# Mutations at the interface of a minibinder and a TfoX domain protein

The target was a TfoX N-terminal domain-containing protein from Paracoccus: MARDRQTEELLREALLAALPRGTQLAERPMFGAQGFMLHGNLIGAASDRGVMLRVGKDAMPDALDLPGVGPMEMSGRTMGGFVRADETAHDDPDTLSRLTALAAAATLSLPPK

The starting design was a 63-residue minibinder: DDEEFKKFKKAMDSVMSEELRKEFFSKAKEFSGDGDEEDEMLLYFIVAFFNKELAEEVEKALQ

Folding the sequences together gives this model.
């Protein structure tokens, strides 16, 4: 339950690379993690516990096929359209790039808040 | 569905510290553009995912 600056930086860089040039990616600390906001919508978050990303319900099958990626669930309850990524995923540049591409596509499709 | 979320919410509310509750209310106010139940559910999942000991207590409360 602590921030992890290295994991935050990896996620930040991958998100910026997946978004159009000049996109304003805002950051909000939350619940021991660093959250990333795109036009008022949460796109992902990172801490020493791992990475969370909004990939959208349609992209869930593609995201879940990647190594180190699983659904966001607690006690058998699943938050649809969100994945968790452990170090296998977030430390692999190819996997992280694929995940953030899905997250950018899903979150850019949302109306601004 | 709604009943499962209500059980999860109740367990989370019973386990969250005062500090986490204050932050939760602050983020709920900031994130409630539409007052969407999915935004509230998302906040609960963020708390549980990033707070391991709390998540373990929630598991016990749901048994």
């Amino acid at each position: 339950m602590a921030r992890d600056r290295q994991t935050e930086e990896l996620l930040r860089e991958a998100l910026l690379a997946a978004l159009p040039r000049g996109t304003q990616l805002a950051e909000r600390p939350m619940f021991g993690a660093q959250g990333f906001m795109l036009h008022g919508n949460l796109i992902g978050a990172a801490s020493d516990r791992g990475v969370m990303l909004r990939v959208g319900k349609d992209a869930m099958p593609d995201a879940l096929d990647l190594p180190g990626v699983g659904p966001m669930e607690m006690s058998g309850r699943t938050m649809g359209g969100f994945v968790r990524a452990d170090e296998t995923a977030h430390d692999d540049p190819d996997t992280l790039s694929r995940l953030t591409a899905l997250a950018a596509a899903a979150t850019l499709s949302l109306p601004p808040k | 569905d709604d009943e499962e979320f209500k059980k999860f919410k109740k367990a989370m509310d019973s386990v969250m510290s005062e500090e986490l509750r204050k932050e939760f209310f602050s983020k709920a106010k900031e994130f409630s553009g539409d007052g969407d139940e999915e935004d509230e559910m998302l906040l609960y999942f963020i708390v549980a995912f990033f707070n391991k000991e709390l998540a373990e207590e929630v598991e016990k409360a749901l048994q």

The site was a largely nonpolar surface formed by target strands carrying Met30, Ala33, Met37, Leu42, Ala45, Met52 and Phe82. One adjoining target loop presented Phe31, and another presented Met72, Met74, Arg77 and Met79. The binder laid helix 3 across this surface, with helix 2 beside target Met30 and Phe31, and helices 1 and 4 beside target Met74.

All structures and outcomes described here were predicted computationally, and none was verified by experiment. Each mutant was built from the running best, initially the starting design, and compared with it.

## 1. Binder positions 42 and 46

With tyrosine in place of Leu42 and tryptophan in place of Ile46, predicted affinity was far lower. The original helix 3 residues occupied the middle of the site, the leucine against target Leu42, Met79 and Phe82, and the isoleucine against target Met30, Phe31, Leu42 and Met52. The mutant could not be placed reliably on the target. The larger rings may have crowded the interface, and the starting design was retained.

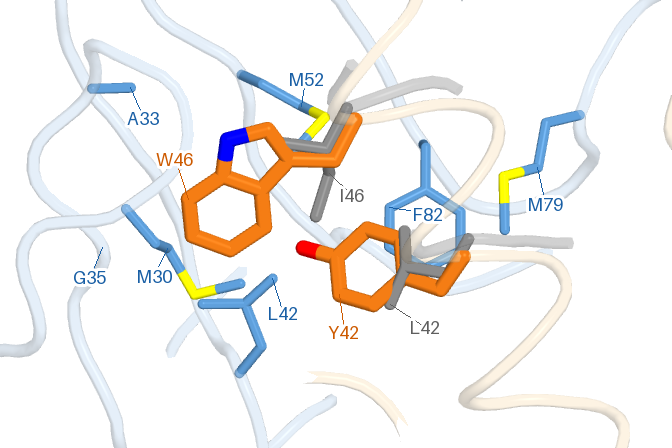
Tyrosine in place of Leu42 and tryptophan in place of Ile46, with old side chains gray, new ones orange, and target residues including Met30, Met52 and Phe82 blue. Only one of the repeated predictions is pictured each time, with dashes for its possible hydrogen bonds; the text counts only contacts that most of the models share.

## 2. Binder positions 31 and 32

Leucine in place of Phe31 and alanine in place of Ser32 left predicted affinity essentially unchanged. On helix 2, the leucine kept the ring's contact with target Met37 but lost target Met30, while its backbone gained a hydrogen bond to target Lys113. Loop position 32 had no lasting contact in either form. Neither mutation was kept.

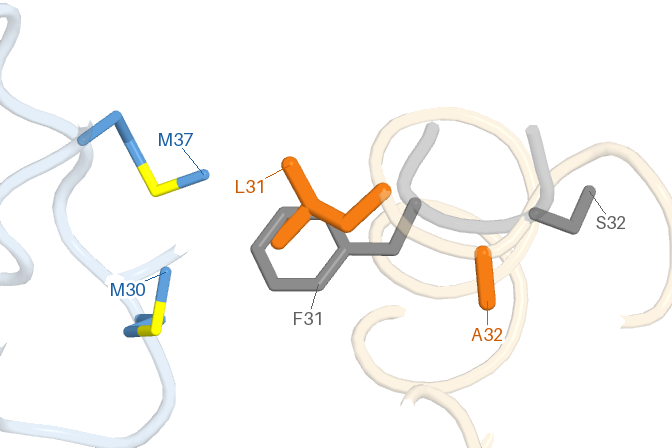
Leucine in place of Phe31 and alanine in place of Ser32, with target Met30 and Met37.

## 3. Binder positions 23 and 49

Tryptophan in place of Glu23, together with tyrosine in place of Phe49, was computed to be unfavorable. The tryptophan on helix 2 still lay against target Met30 and Phe31, but lacked the glutamate's hydrogen bond to the latter's backbone. The tyrosine on helix 3 retained target Met72 and Arg84 but lost Gly50. Binder Lys27 also lost its hydrogen bond to the backbone of target Pro29, so poorer polar anchoring may have contributed. The mutant was discarded.

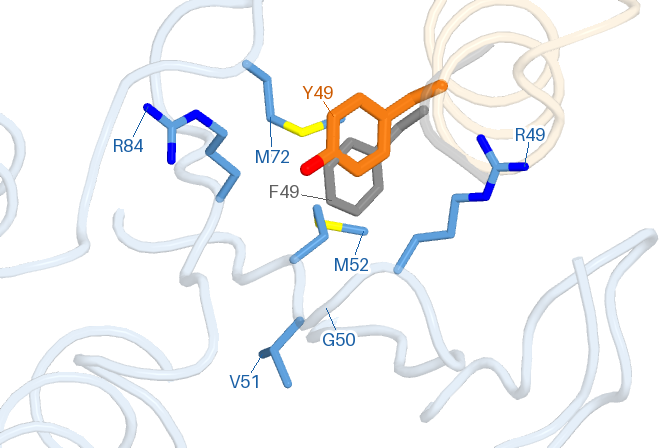
Tyrosine in place of Phe49, with target Gly50, Met72 and Arg84.

## 4. Binder positions 27 and 46

The mutant with isoleucine in place of Lys27 and methionine in place of Ile46 was predicted to bind more tightly. Position 27 gave up its hydrogen bond to target Pro29, stayed against target Met30 and Phe31, and added target Arg28. The methionine touched the same target residues as its predecessor. A nonpolar residue at 27 may better suit its hydrophobic neighbors, and a flexible, unbranched one at 46 may settle more easily into the site, but their effects were not separated. This mutant became the running best.

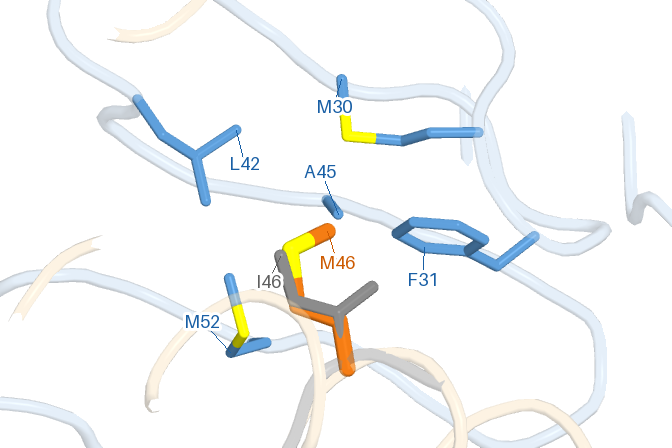
Methionine in place of Ile46, with target Met30, Phe31, Leu42 and Met52.

## 5. Binder positions 4 and 33

For tryptophan in place of Glu4 and proline in place of Gly33, the predicted effect was positive. The glutamate on helix 1 had only grazed target Arg77, whereas the tryptophan rested against both target Met74 and Arg77. An indole ring offers a broad face to methionine sulfur and to the positive charge of arginine. Position 33 made no persistent contact before or after, although proline may have helped by stiffening the loop. Both mutations were carried into the running best.

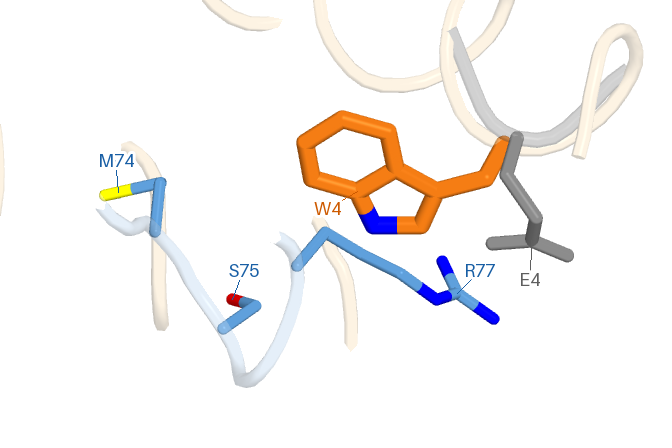
Tryptophan in place of Glu4, with target Met74, Ser75 and Arg77.

## 6. Binder positions 24 and 31

Valine in place of Phe24 and leucine in place of Phe31 were together computed to be about neutral. The valine on helix 2 still reached target Phe31. The leucine lost the ring's packing against target Arg28, Met30 and Met37, keeping only its backbone hydrogen bond to target Lys113. Both rings therefore appeared replaceable, but the running best was retained.

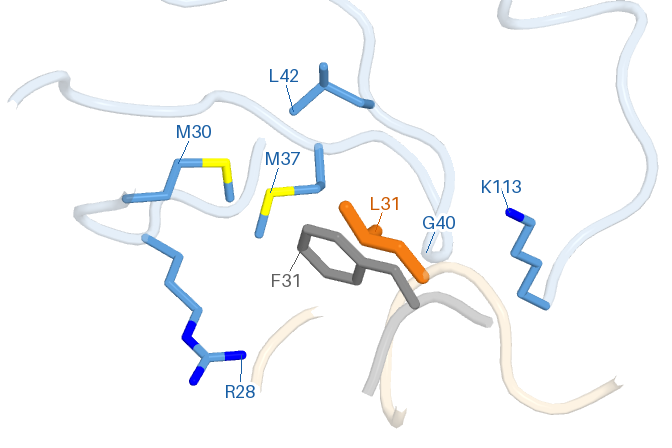
Leucine in place of Phe31, with target Arg28, Met30, Met37 and Lys113.

## 7. Binder positions 47 and 59

With phenylalanine in place of Val47 and arginine in place of Glu59, the binder was predicted to bind more weakly. The glutamate on helix 4 had hydrogen bonded to the backbone and side chain of target Ser75, whereas the arginine kept only the contact with target Met74. Position 47 on helix 3 still touched target Phe31, but binder Phe24, Ile27 and Leu43 no longer did, suggesting that the added bulk disturbed this cluster. Both mutations were dropped.

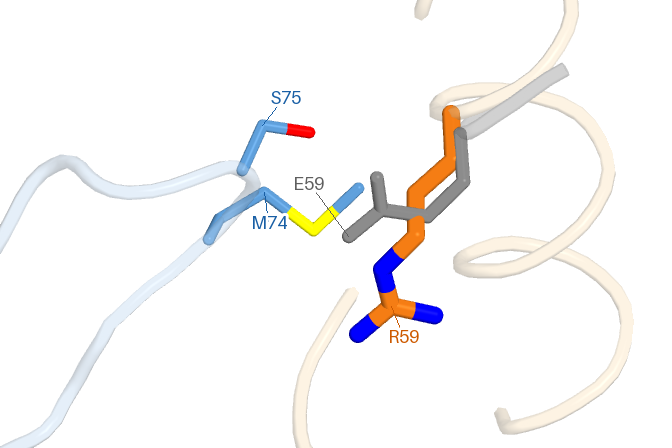
Arginine in place of Glu59, with target Met74 and Ser75.

## 8. Binder positions 8 and 45

Valine in place of Phe8 and tyrosine in place of Phe45 made little difference to predicted affinity. The valine on helix 1 remained against target Met74. On helix 3, the tyrosine preserved the ring's packing along the target loop from Met72 to Met79 and added a hydrogen bond to the backbone of target Arg77. Small gains and losses of packing occurred nearby, and the mutant was not adopted.

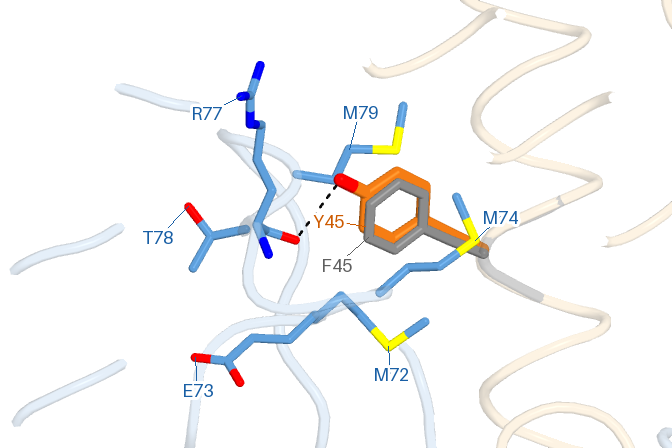
Tyrosine in place of Phe45, with target Met72, Met74, Arg77 and Met79.

## 9. Binder positions 4 and 8

Tyrosine in place of Trp4, combined with valine in place of Phe8, had a negative predicted effect. The tyrosine stayed against target Arg77 but exchanged packing on target Met74 for a hydrogen bond to its backbone. The valine still touched that methionine, although binder Ala55 no longer did. Because the valine had been tolerated in mutant 8, loss of the indole seemed the likelier cause. The running best was unchanged.

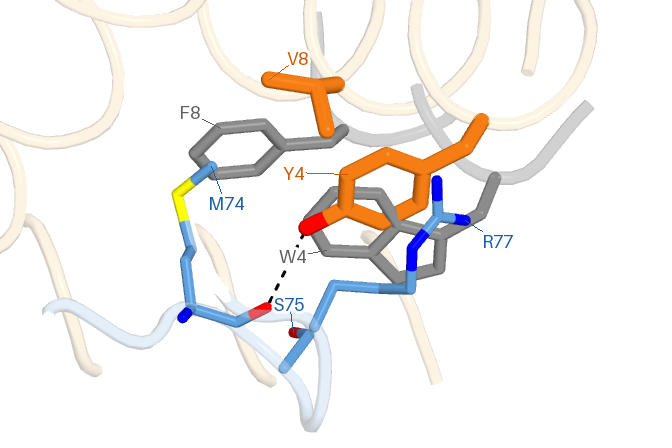
Tyrosine in place of Trp4 and valine in place of Phe8, with target Met74 and Arg77.

## 10. Binder positions 30 and 45

With valine in place of Glu30 and tyrosine in place of Phe45, predicted affinity stayed about level. Helix 2 lost the glutamate's salt bridge and packing with target Arg28, while the tyrosine again hydrogen bonded to the backbone of target Arg77. The salt bridge may have been worth little, or the changes may have offset each other. Neither was carried forward.

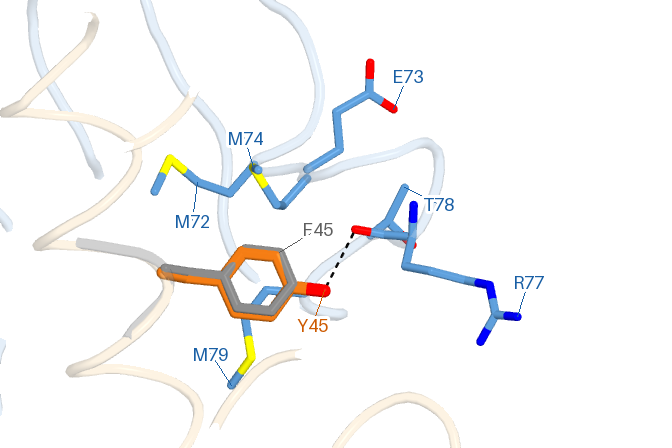
Tyrosine in place of Phe45, beside target Glu73, Met74, Arg77 and Thr78.

## 11. Binder positions 31 and 43

Alanine in place of Phe31 and valine in place of Leu43 were computed to be unfavorable as a pair. The ring had covered target Arg28, Met30 and Met37, whereas the alanine merely brushed target Gly40 and Lys113. The valine on helix 3 still met target Phe31, but binder Asn51 lost its hydrogen bond to that residue's backbone. Although leucine had been tolerated at 31, these shorter side chains probably removed too much nonpolar bulk. The mutant was set aside.

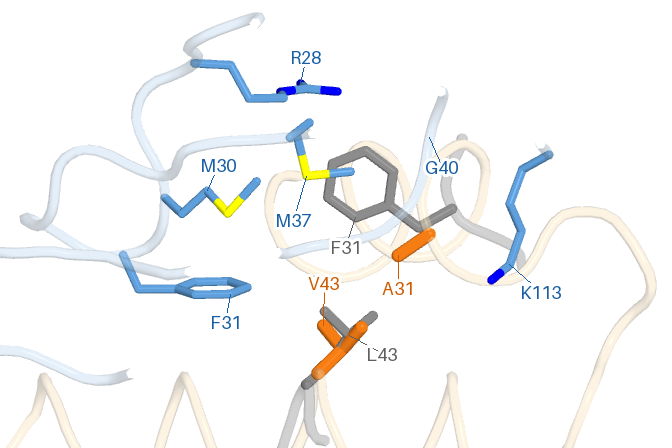
Alanine in place of Phe31 and valine in place of Leu43, with target Met30, Phe31, Met37 and Lys113.

## 12. Binder positions 45 and 59

Tyrosine in place of Phe45 and aspartate in place of Glu59 had no clear predicted effect. The tyrosine traded packing against target Arg77 for a hydrogen bond to its backbone. The shorter acid lost the bond to the backbone of target Ser75 but still reached its side chain and target Met74. That remaining bond may distinguish aspartate from the arginine of mutant 7. The running best stood.

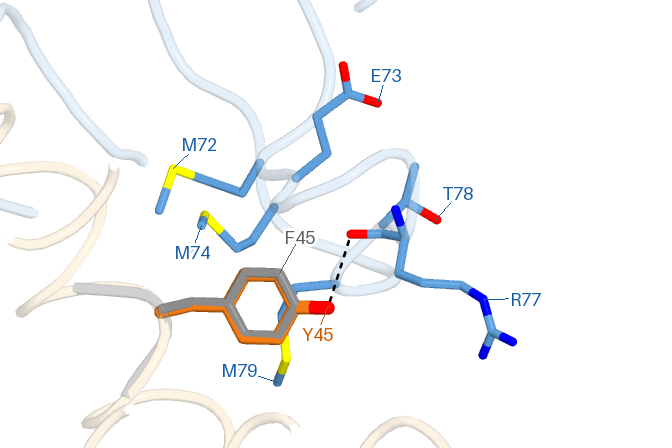
Tyrosine in place of Phe45, alongside target Met74, Arg77 and Met79.

## 13. Binder positions 45 and 46

The mutant with glutamate in place of Phe45 and tryptophan in place of Met46 was predicted to bind much more weakly. Of the target loop that the phenylalanine had covered, the glutamate touched only Met79, and its charge probably suited this methionine-rich surface poorly. The tryptophan added target Ala33, Gly35 and Ala45, but binder Leu43, Phe49 and Phe50 each lost packing. This was consistent with the crowding suspected in mutant 1, and neither mutation was kept.

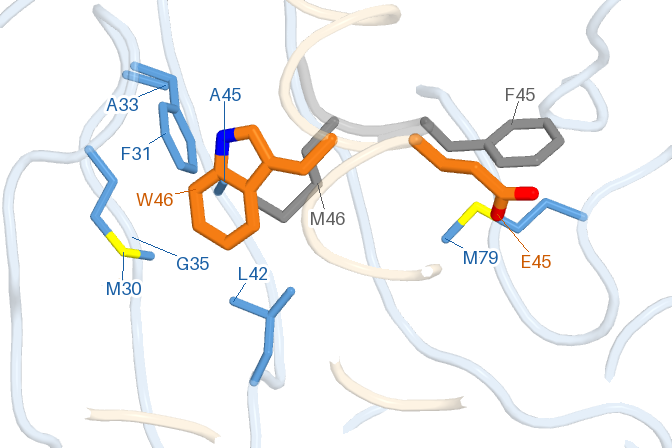
Glutamate in place of Phe45 and tryptophan in place of Met46, with target Phe31, Ala33, Gly35 and Met79.

## 14. Binder positions 45 and 50

For histidine in place of Phe45 and glutamate in place of Phe50, the predicted effect was strongly negative. Binder Phe45 had lain along the methionine-rich target loop, and Phe50, also on helix 3, had covered target Ala33, Ala45, Ala46 and Ser47. No dependable bound arrangement emerged, so the new contacts were unknown. Polar replacements probably deprived the helix of its hydrophobic anchors, and the mutant was rejected.

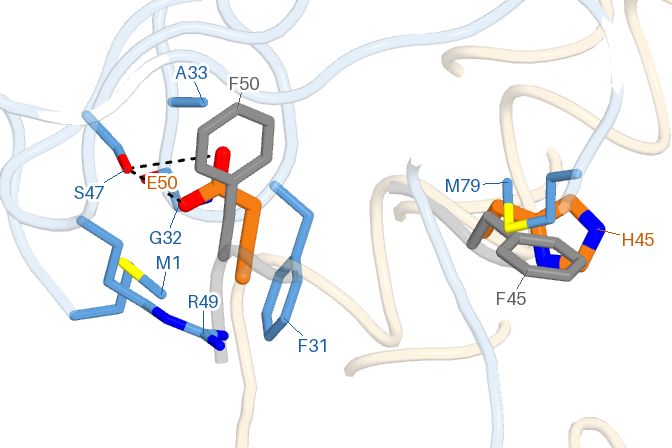
Histidine in place of Phe45 and glutamate in place of Phe50, with target Ala33, Ser47, Arg49 and Met79.

## 15. Binder positions 39 and 45

With glutamate in place of Asp39 and tyrosine in place of Phe45, the binder was predicted to bind about as tightly as before. The longer acid on helix 3 preserved the salt bridge to target Lys113, suggesting that either length could serve. The tyrosine made the same contacts as in mutant 12. The mutations were not retained.

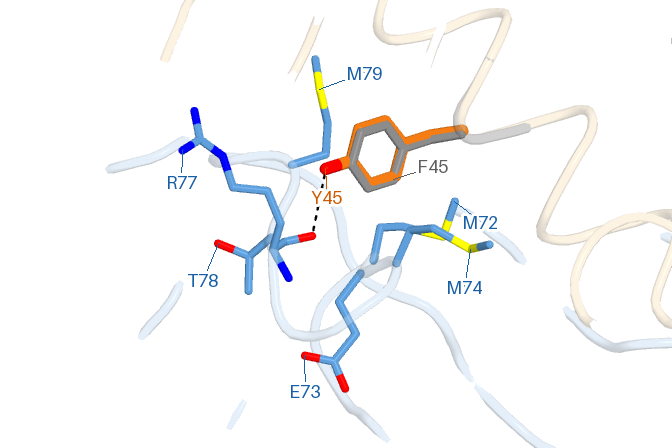
Tyrosine in place of Phe45, next to target Met72, Arg77, Thr78 and Met79.

## 16. Binder positions 4 and 50

With tyrosine in place of Trp4 and glycine in place of Phe50, predicted affinity was lower. The tyrosine again replaced packing on target Met74 with a hydrogen bond to its backbone. Glycine made only glancing contact with target Phe31, Gly32, Ala33 and Ser47, and presumably left bare the alanine-rich patch that the ring had covered. Either mutation could have contributed, and both were discarded.

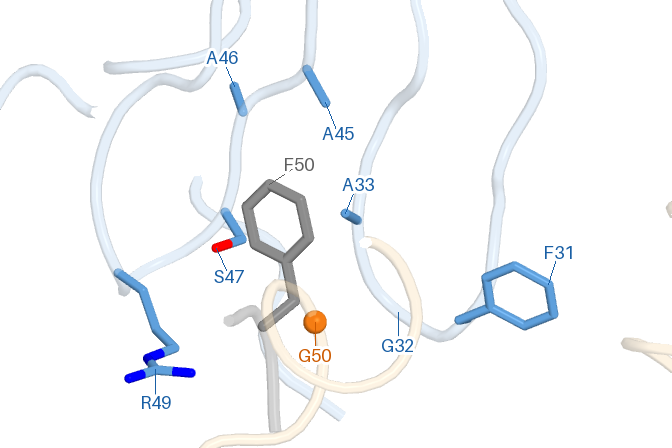
Glycine in place of Phe50, with target Ala33, Ala45, Ala46 and Ser47.

## Final design and target preferences

The overall best was mutant 5, with higher predicted affinity than the starting design. It carried tryptophan in place of Glu4, isoleucine in place of Lys27, proline in place of Gly33 and methionine in place of Ile46, and its interface was modelled with confidence.

Its sequence was: DDEWFKKFKKAMDSVMSEELRKEFFSIAKEFSPDGDEEDEMLLYFMVAFFNKELAEEVEKALQ

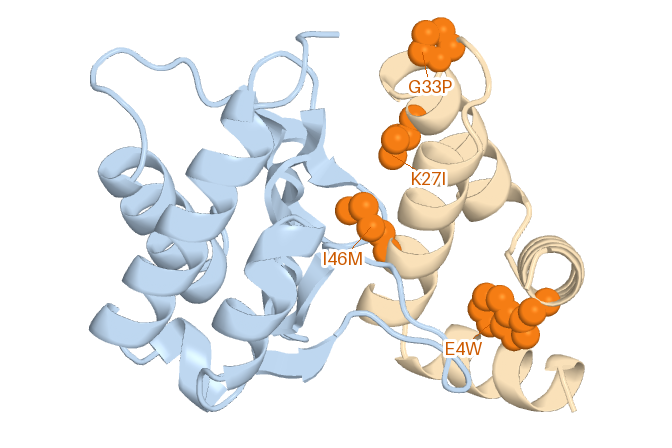
The final complex, with the target pale blue, the binder pale orange and the side chains that differ from the start as orange spheres.

The predictions favored a hydrophobic helix 3 at the center of the interface. It offered phenylalanine or tyrosine at binder position 45 to the methionine-rich target loop, phenylalanine at 50 to the alanine-rich patch, and medium-sized side chains between them, leucine at 42 and methionine at 46. On the flanks, they favored tryptophan at 4 against target Met74 and Arg77, isoleucine at 27, phenylalanine or leucine at 31, and acids at 23 and 59 that could hydrogen bond to target Phe31 and Ser75, respectively.

The predictions disfavored mutants with bulky rings at binder positions 42, 46 or 47, glutamate or histidine at 45, glutamate or glycine at 50, tyrosine at 4, arginine at 59, or shortened side chains at both 31 and 43. Because the mutations were made in pairs, each single-position preference remained an inference.